The target was a gastrotropin-like protein from the smelt genus Osmerus. Its binding site combined a largely hydrophobic helical region with strands and loops bearing aromatic, polar and positively charged side chains.

Target sequence: MSFTGKYQMVRKENFDEYMQLHGLNNDLVKKGIDDMWVTEINQNDDFTLTKQFKNRSWTNTFTVGEHCELTSVNGVKFMTTPTIEEGKLKIQYPLYLYTAEVNGDELIETNTIFTKKGSSICYYYSKRI

The starting design was a three-helix minibinder of 63 residues: MKSEFEREFRRALREYLRQARRSGRRPSRRELVRLFNRMWEKAPDDDDRFFLLEFIKQSLPPD

In silico complex, binder last:
Amino acid sequence: MSFTGKYQMVRKENFDEYMQLHGLNNDLVKKGIDDMWVTEINQNDDFTLTKQFKNRSWTNTFTVGEHCELTSVNGVKFMTTPTIEEGKLKIQYPLYLYTAEVNGDELIETNTIFTKKGSSICYYYSKRI
Amino acid sequence: MKSEFEREFRRALREYLRQARRSGRRPSRRELVRLFNRMWEKAPDDDDRFFLLEFIKQSLPPD
Repeated sequence: MSFTGKYQMVRKENFDEYMQLHGLNNDLVKKGIDDMWVTEINQNDDFTLTKQFKNRSWTNTFTVGEHCELTSVNGVKFMTTPTIEEGKLKIQYPLYLYTAEVNGDELIETNTIFTKKGSSICYYYSKRI
Repeated sequence: MKSEFEREFRRALREYLRQARRSGRRPSRRELVRLFNRMWEKAPDDDDRFFLLEFIKQSLPPD
């Protein structure tokens, strides 16, 4: 199954714990992100992953399995090797592990951060549009 | 294109980090978190809040 599609985020899980680990006020964060992101993926010879929110977008293009340079949303360049393992895209960012998988019309993305007490996973659920 | 909010945030963060470096101290996580929460409250719209959120996720290790 192809990742190709345009996906509108509709739900988040464990976001409160994730933001509390960063020290942000949950009430302010919840109010500020009720509008949901769009994720656009084009998977052919290359994999192009775009995040869109109103007037902002971030795009990375890479070849799965190849060591490459990506750019984080804050403009920091980093080296990583994106892989697809059992249908799940995995990209190690500097501070979290990103994963993505498609199940029918649903895109499920995660950010996993590792703390002294273990890992914390934030889930983002999007529907194909 | 960077918004006025984004430029203000980056300037404030850069200045804080410079002052910490000159004093020979590590940046205080508490003070960084306070800056992030202040900027979040000041953000004029969700576009700028999204920028700050993504910045925090990639730049501030969890405690």

Each round made replacements in the working design, the best binder so far. All structures and binding effects were computed, and confirming them would take experiments.

## Round 1: E6L

E6L, in the binder's first helix, was predicted to diminish binding. The glutamate had formed a salt bridge with target R56, which leucine could not supply. That loss was a plausible cause, though the variant could not be placed reliably on the target.

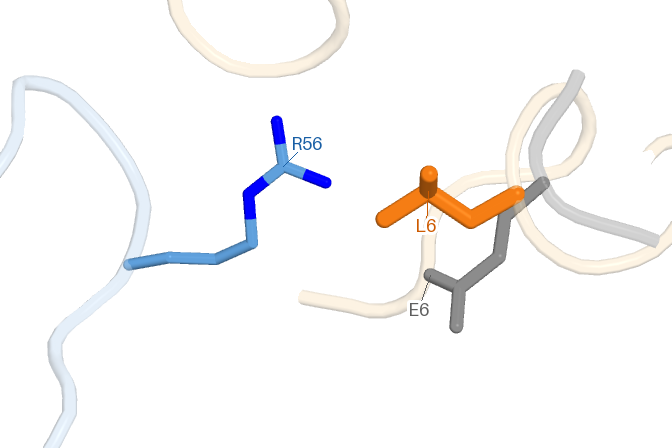
E6L beside target R56, with the old side chain gray, the new one orange and target residues blue. In every panel, a dashed line is a polar contact in that particular model; the text follows the consensus of the predictions, so the two can differ.

## Round 2: F51L

F51L, in the third helix, left the ranking about the same and was not kept. Like phenylalanine, leucine rested against target R56, and it also reached N74, suggesting that an aromatic ring was dispensable here.

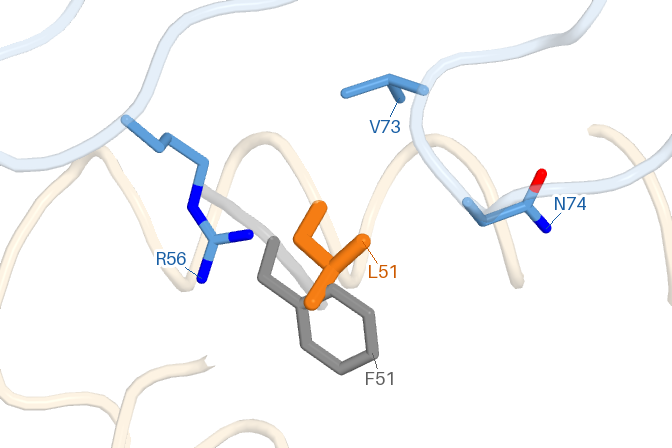
F51L with target R56, V73 and N74.

## Round 3: D47L

The third-helix replacement D47L ranked lower. Aspartate had touched target K54, hydrogen-bonded to the N55 backbone and paired with the charge of R56. No dependable pose emerged for leucine, but the result again suggested that R56 favored acidic neighbors.

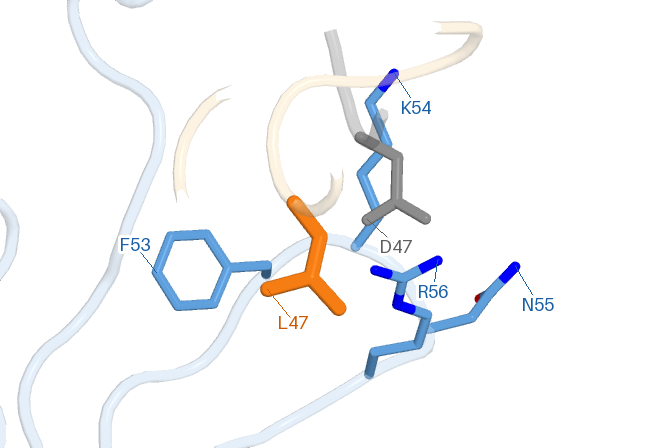
D47L with target F53, K54, N55 and R56.

## Round 4: F51H, F55W, S59P

Together, F51H, F55W and S59P were predicted to diminish binding. In the third helix, F51 had contacted target R56, while F55 packed against target N74 and S59 hydrogen-bonded to it. Proline removed a hydroxyl and may have distorted the helix end, but the pose was uncertain and no replacement could be singled out.

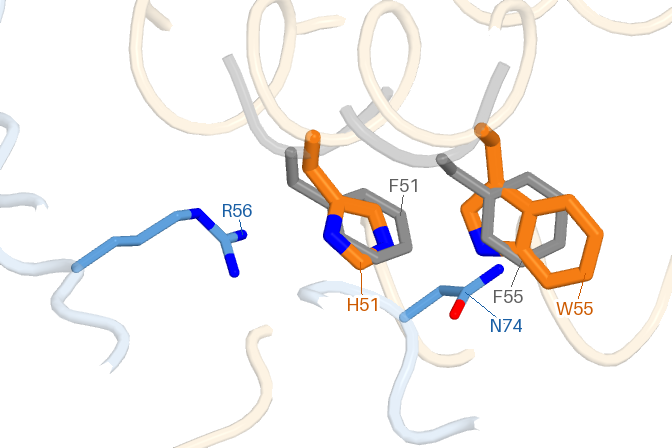
F51H and F55W laid onto the earlier pose, near target R56 and N74.

## Round 5: F36M, L53V, E54W

A variant combining F36M, L53V and E54W ranked lower. Second-helix F36 had only grazed target L24. In the third helix, L53 had packed against target F15 and M19, and E54 against target V73. Shortening one side chain while enlarging its neighbor may have spoiled the fit, although no trustworthy structure showed this.

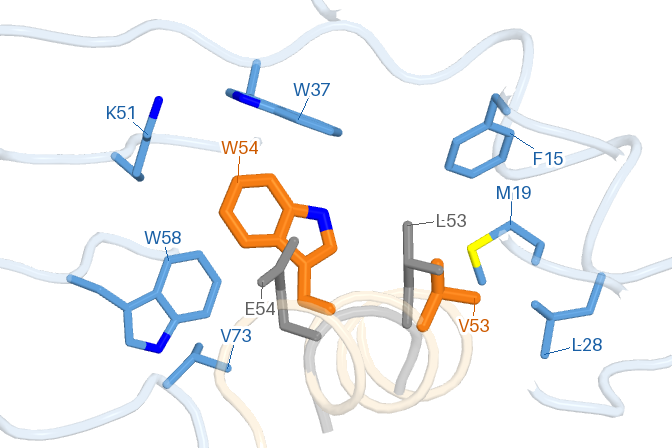
E54W and L53V among target F15, M19, K51, W58 and V73.

## Round 6: Q58K

Q58K, late in the third helix, was predicted to diminish binding. Glutamine had nestled among target S72, N74 and Y96, hydrogen-bonding to the tyrosine. The new pose was unresolved, but a positive charge may have suited these neutral partners poorly.

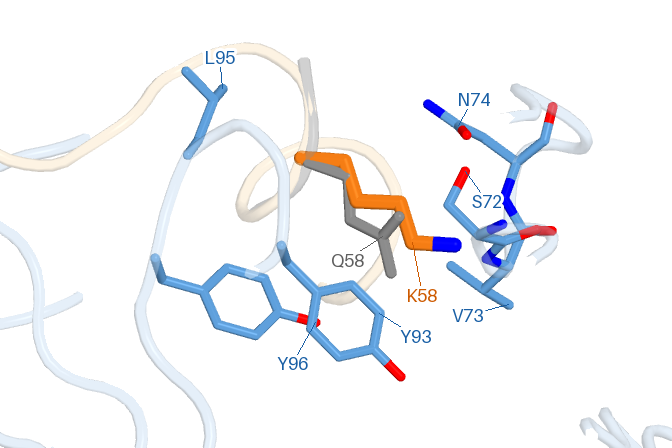
Q58K laid onto the earlier pose, with target S72, N74, Y93 and Y96.

## Round 7: L60I

L60I, in the binder's tail, ranked far higher and became the working design. Isoleucine preserved the backbone hydrogen bond to target H22 and added packing against that residue, perhaps because branching nearer the backbone fitted better. Elsewhere, binder R49 gained contact with target I33 and binder F50 with target K51, while the tail lost contacts with target L21. These modest shifts only partly explained so large a gain.

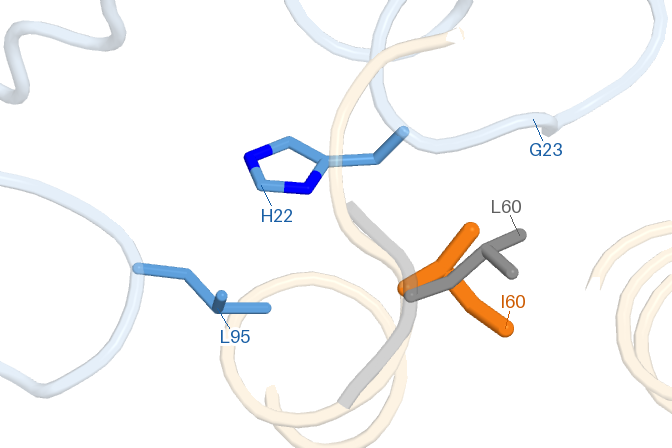
L60I with target H22, G23 and L95.

## Round 8: F50K, I56Q, P62V

F50K, I56Q and P62V were jointly predicted to diminish binding sharply. Third-helix F50 had lain against a target patch including W37, K51, F53 and R56, where lysine would probably lose aromatic packing and meet like charges. Binder I56 had contacted target M19 and H22, and the tail's P62 target I113 and T115. With no reliable pose, any of the three could have contributed.

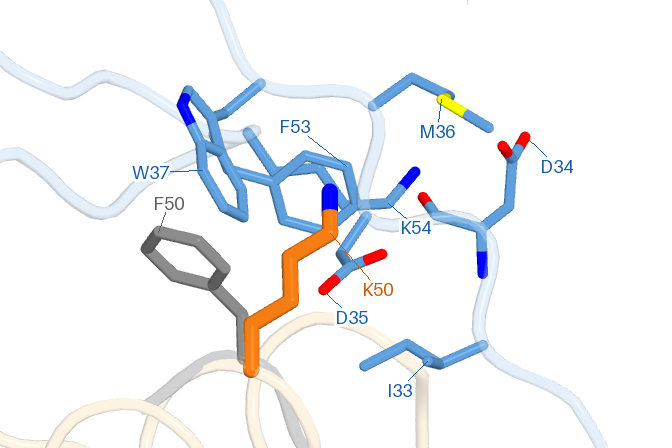
F50K laid onto the earlier pose, near target D35, W37 and F53.

## Round 9: D63E

The ranking held about steady with D63E, at the binder's last residue. Aspartate had only brushed target L21, whereas glutamate formed a backbone-to-backbone hydrogen bond with it. Losses elsewhere, including binder P62's contact with target T115, may have offset this. The replacement was not kept.

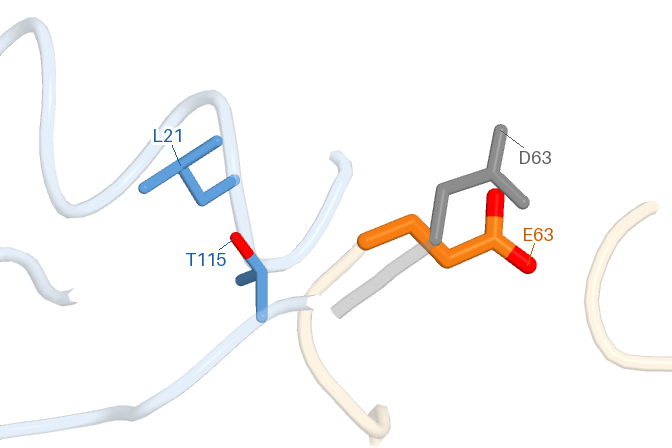
D63E with target L21 and T115.

## Round 10: R29T, D47Y, S59Q

With R29T, D47Y and S59Q, the design ranked lower. Second-helix position 29 lost its hydrogen bond to the target L21 backbone, and position 59 lost its bond to target N74. Tyrosine at 47 packed against target F53, R56 and V73, but the salt bridges from binder D47 and E6 to R56 disappeared. The new packing apparently failed to compensate for the combined polar losses.

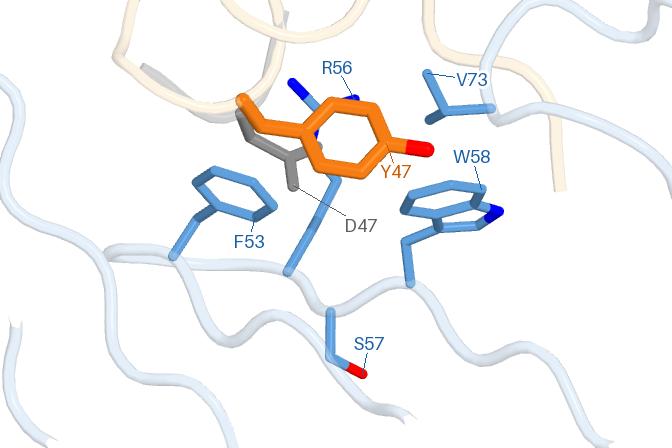
D47Y with target F53, R56 and V73, the old binder laid onto the new pose.

## Round 11: E15A, E41A, L53T

The combination of E15A, E41A and L53T was predicted to boost binding, and all three were carried forward. First-helix position 15 had no lasting target contact before or after, and second-helix position 41 still touched target L28. Position 53 kept target F15 and exchanged I33 for M19. A smaller residue there, or less negative charge overall, might have helped, but the effects were not separated.

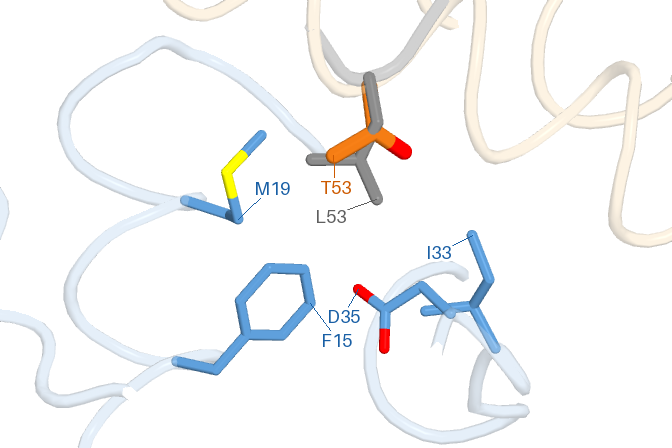
L53T with target F15, M19, I33 and D35.

## Round 12: E6Y, D46Y, F51G

E6Y, D46Y and F51G together ranked far lower. Binder E6 had formed a salt bridge with target R56, and binder F51 had packed against the same arginine. Third-helix D46 had touched target I33, D34 and F53. The variant's placement was unreliable, but removing two partners of R56 and putting flexible glycine in a helix were both plausible costs.

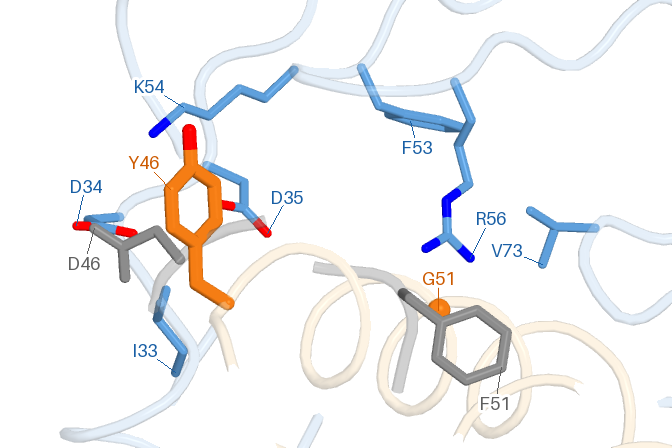
D46Y and F51G with target I33, D34, F53 and R56.

## Round 13: D63E

Tried on the updated working design, D63E left predicted binding essentially unchanged and was set aside. The backbone bond to target L21 reappeared, while binder K57 lost contact with target H22. The terminus seemed to accept either acidic residue.

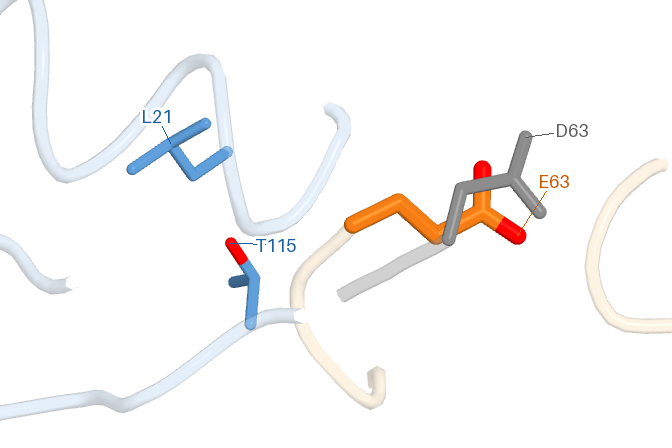
D63E beside target L21 and T115.

## Round 14: W40Y

W40Y, in the second helix, ranked higher and entered the working design. Both aromatic residues packed against target L24 and L28, so the local contacts did not explain the gain. The smaller ring may have let the binder settle differently: its E54 reached target W58 and its tail regained contacts with target L21, although other contacts were lost.

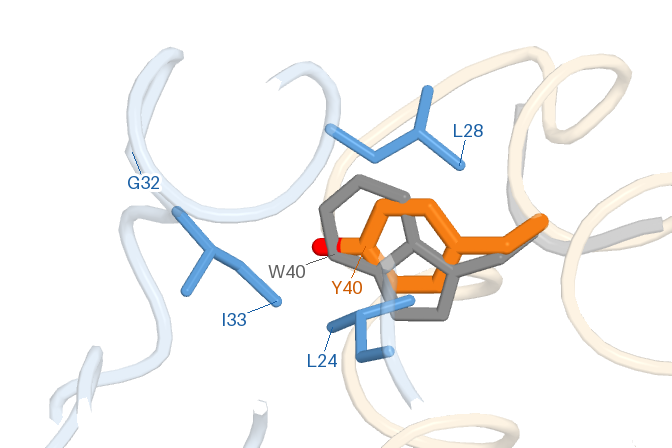
W40Y with target L24, L28, G32 and I33.

## Round 15: R29K, Y40E, D46E

Introducing R29K, Y40E and D46E was predicted to diminish binding greatly. Binder R29 and D46 had hydrogen-bonded to the target backbone at L21 and D34, respectively, and binder Y40 had covered target L24 and L28. Putting a charge against those leucines was the most drastic chemical change, but it was not tested alone and no convincing pose emerged.

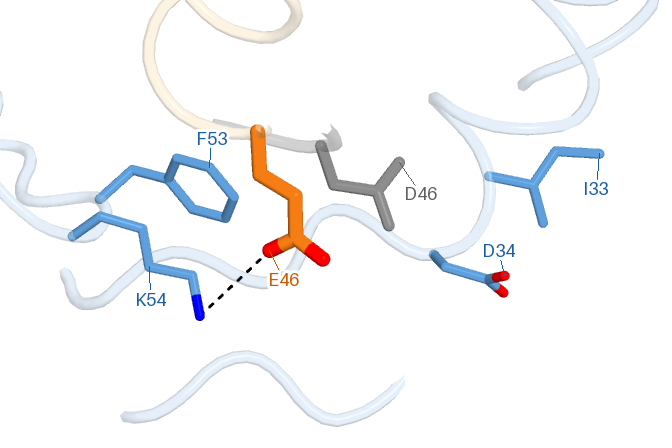
D46E with target I33, D34, F53 and K54.

## Round 16: F55I, Q58S, D63E

F55I, Q58S and D63E ranked about level with the working design and were not adopted. Isoleucine maintained contact with target N74 and added V73. Serine lost target S72, Y93 and Y96 but hydrogen-bonded to the N74 backbone, while position 63 kept its bond to target L21. The bond to Y96 thus appeared dispensable in this combination.

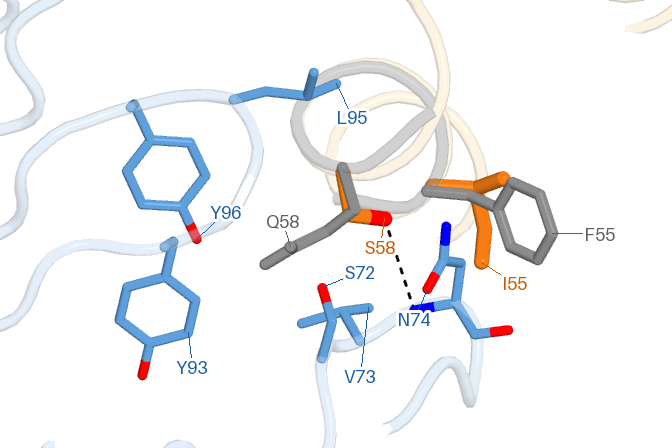
Q58S and F55I with target S72, V73, N74, Y93 and Y96.

## Round 17: T53M

T53M, in the middle of the third helix, ranked lower. Threonine had touched only target M19, whereas methionine also reached F15, L24, V29 and G32. The longer side chain may have crowded the interface, since binder D46 lost contact with target D34 and binder R49 with target I33. Wider contact did not mean stronger predicted binding.

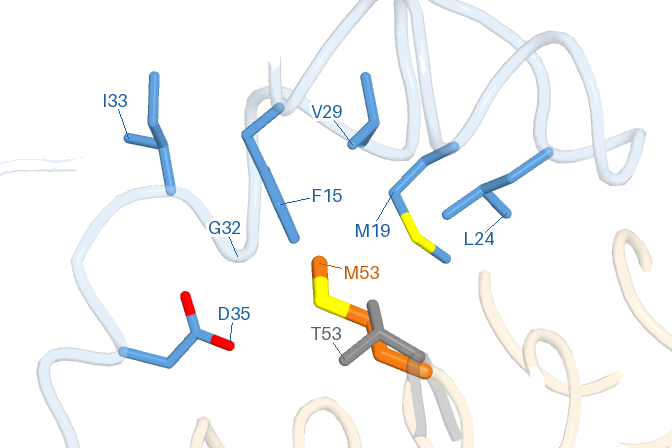
T53M among target F15, M19, L24, V29 and G32.

## What the predictions favored

The best design carried E15A, W40Y, E41A, L53T and L60I. It ranked far higher than the start and had a confidently predicted interface.

Final sequence: MKSEFEREFRRALRAYLRQARRSGRRPSRRELVRLFNRMYAKAPDDDDRFFLTEFIKQSIPPD

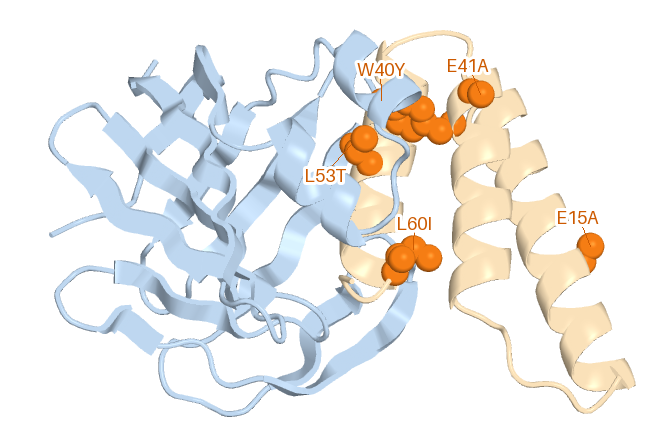
The final complex, with the target pale blue, the binder pale orange and side chains changed from the start as orange spheres.

The binder's third helix carried most of the modelled interface. The predictions favored acidic residues at binder positions 6 and 47, facing target R56 alongside binder D48. They also favored neutral glutamine over lysine at 58, with serine tolerated in one combination. Support for aromatic F50, hydrophobic I56 and hydrogen-bonding R29 and S59 in the binder was less direct, resting on contacts and combined replacements.

Against the target's helical region, the predictions favored fit over size: isoleucine at binder position 60 beside target H22, tyrosine at 40 against target L24 and L28, and compact threonine at 53 near target M19. Binder positions 51 and 63 tolerated the conservative replacements tried. The changes to avoid were removing the acidic partners of target R56, placing methionine at 53 and, more tentatively, exchanging the binder's aromatic residues at 40 and 50 for charged ones.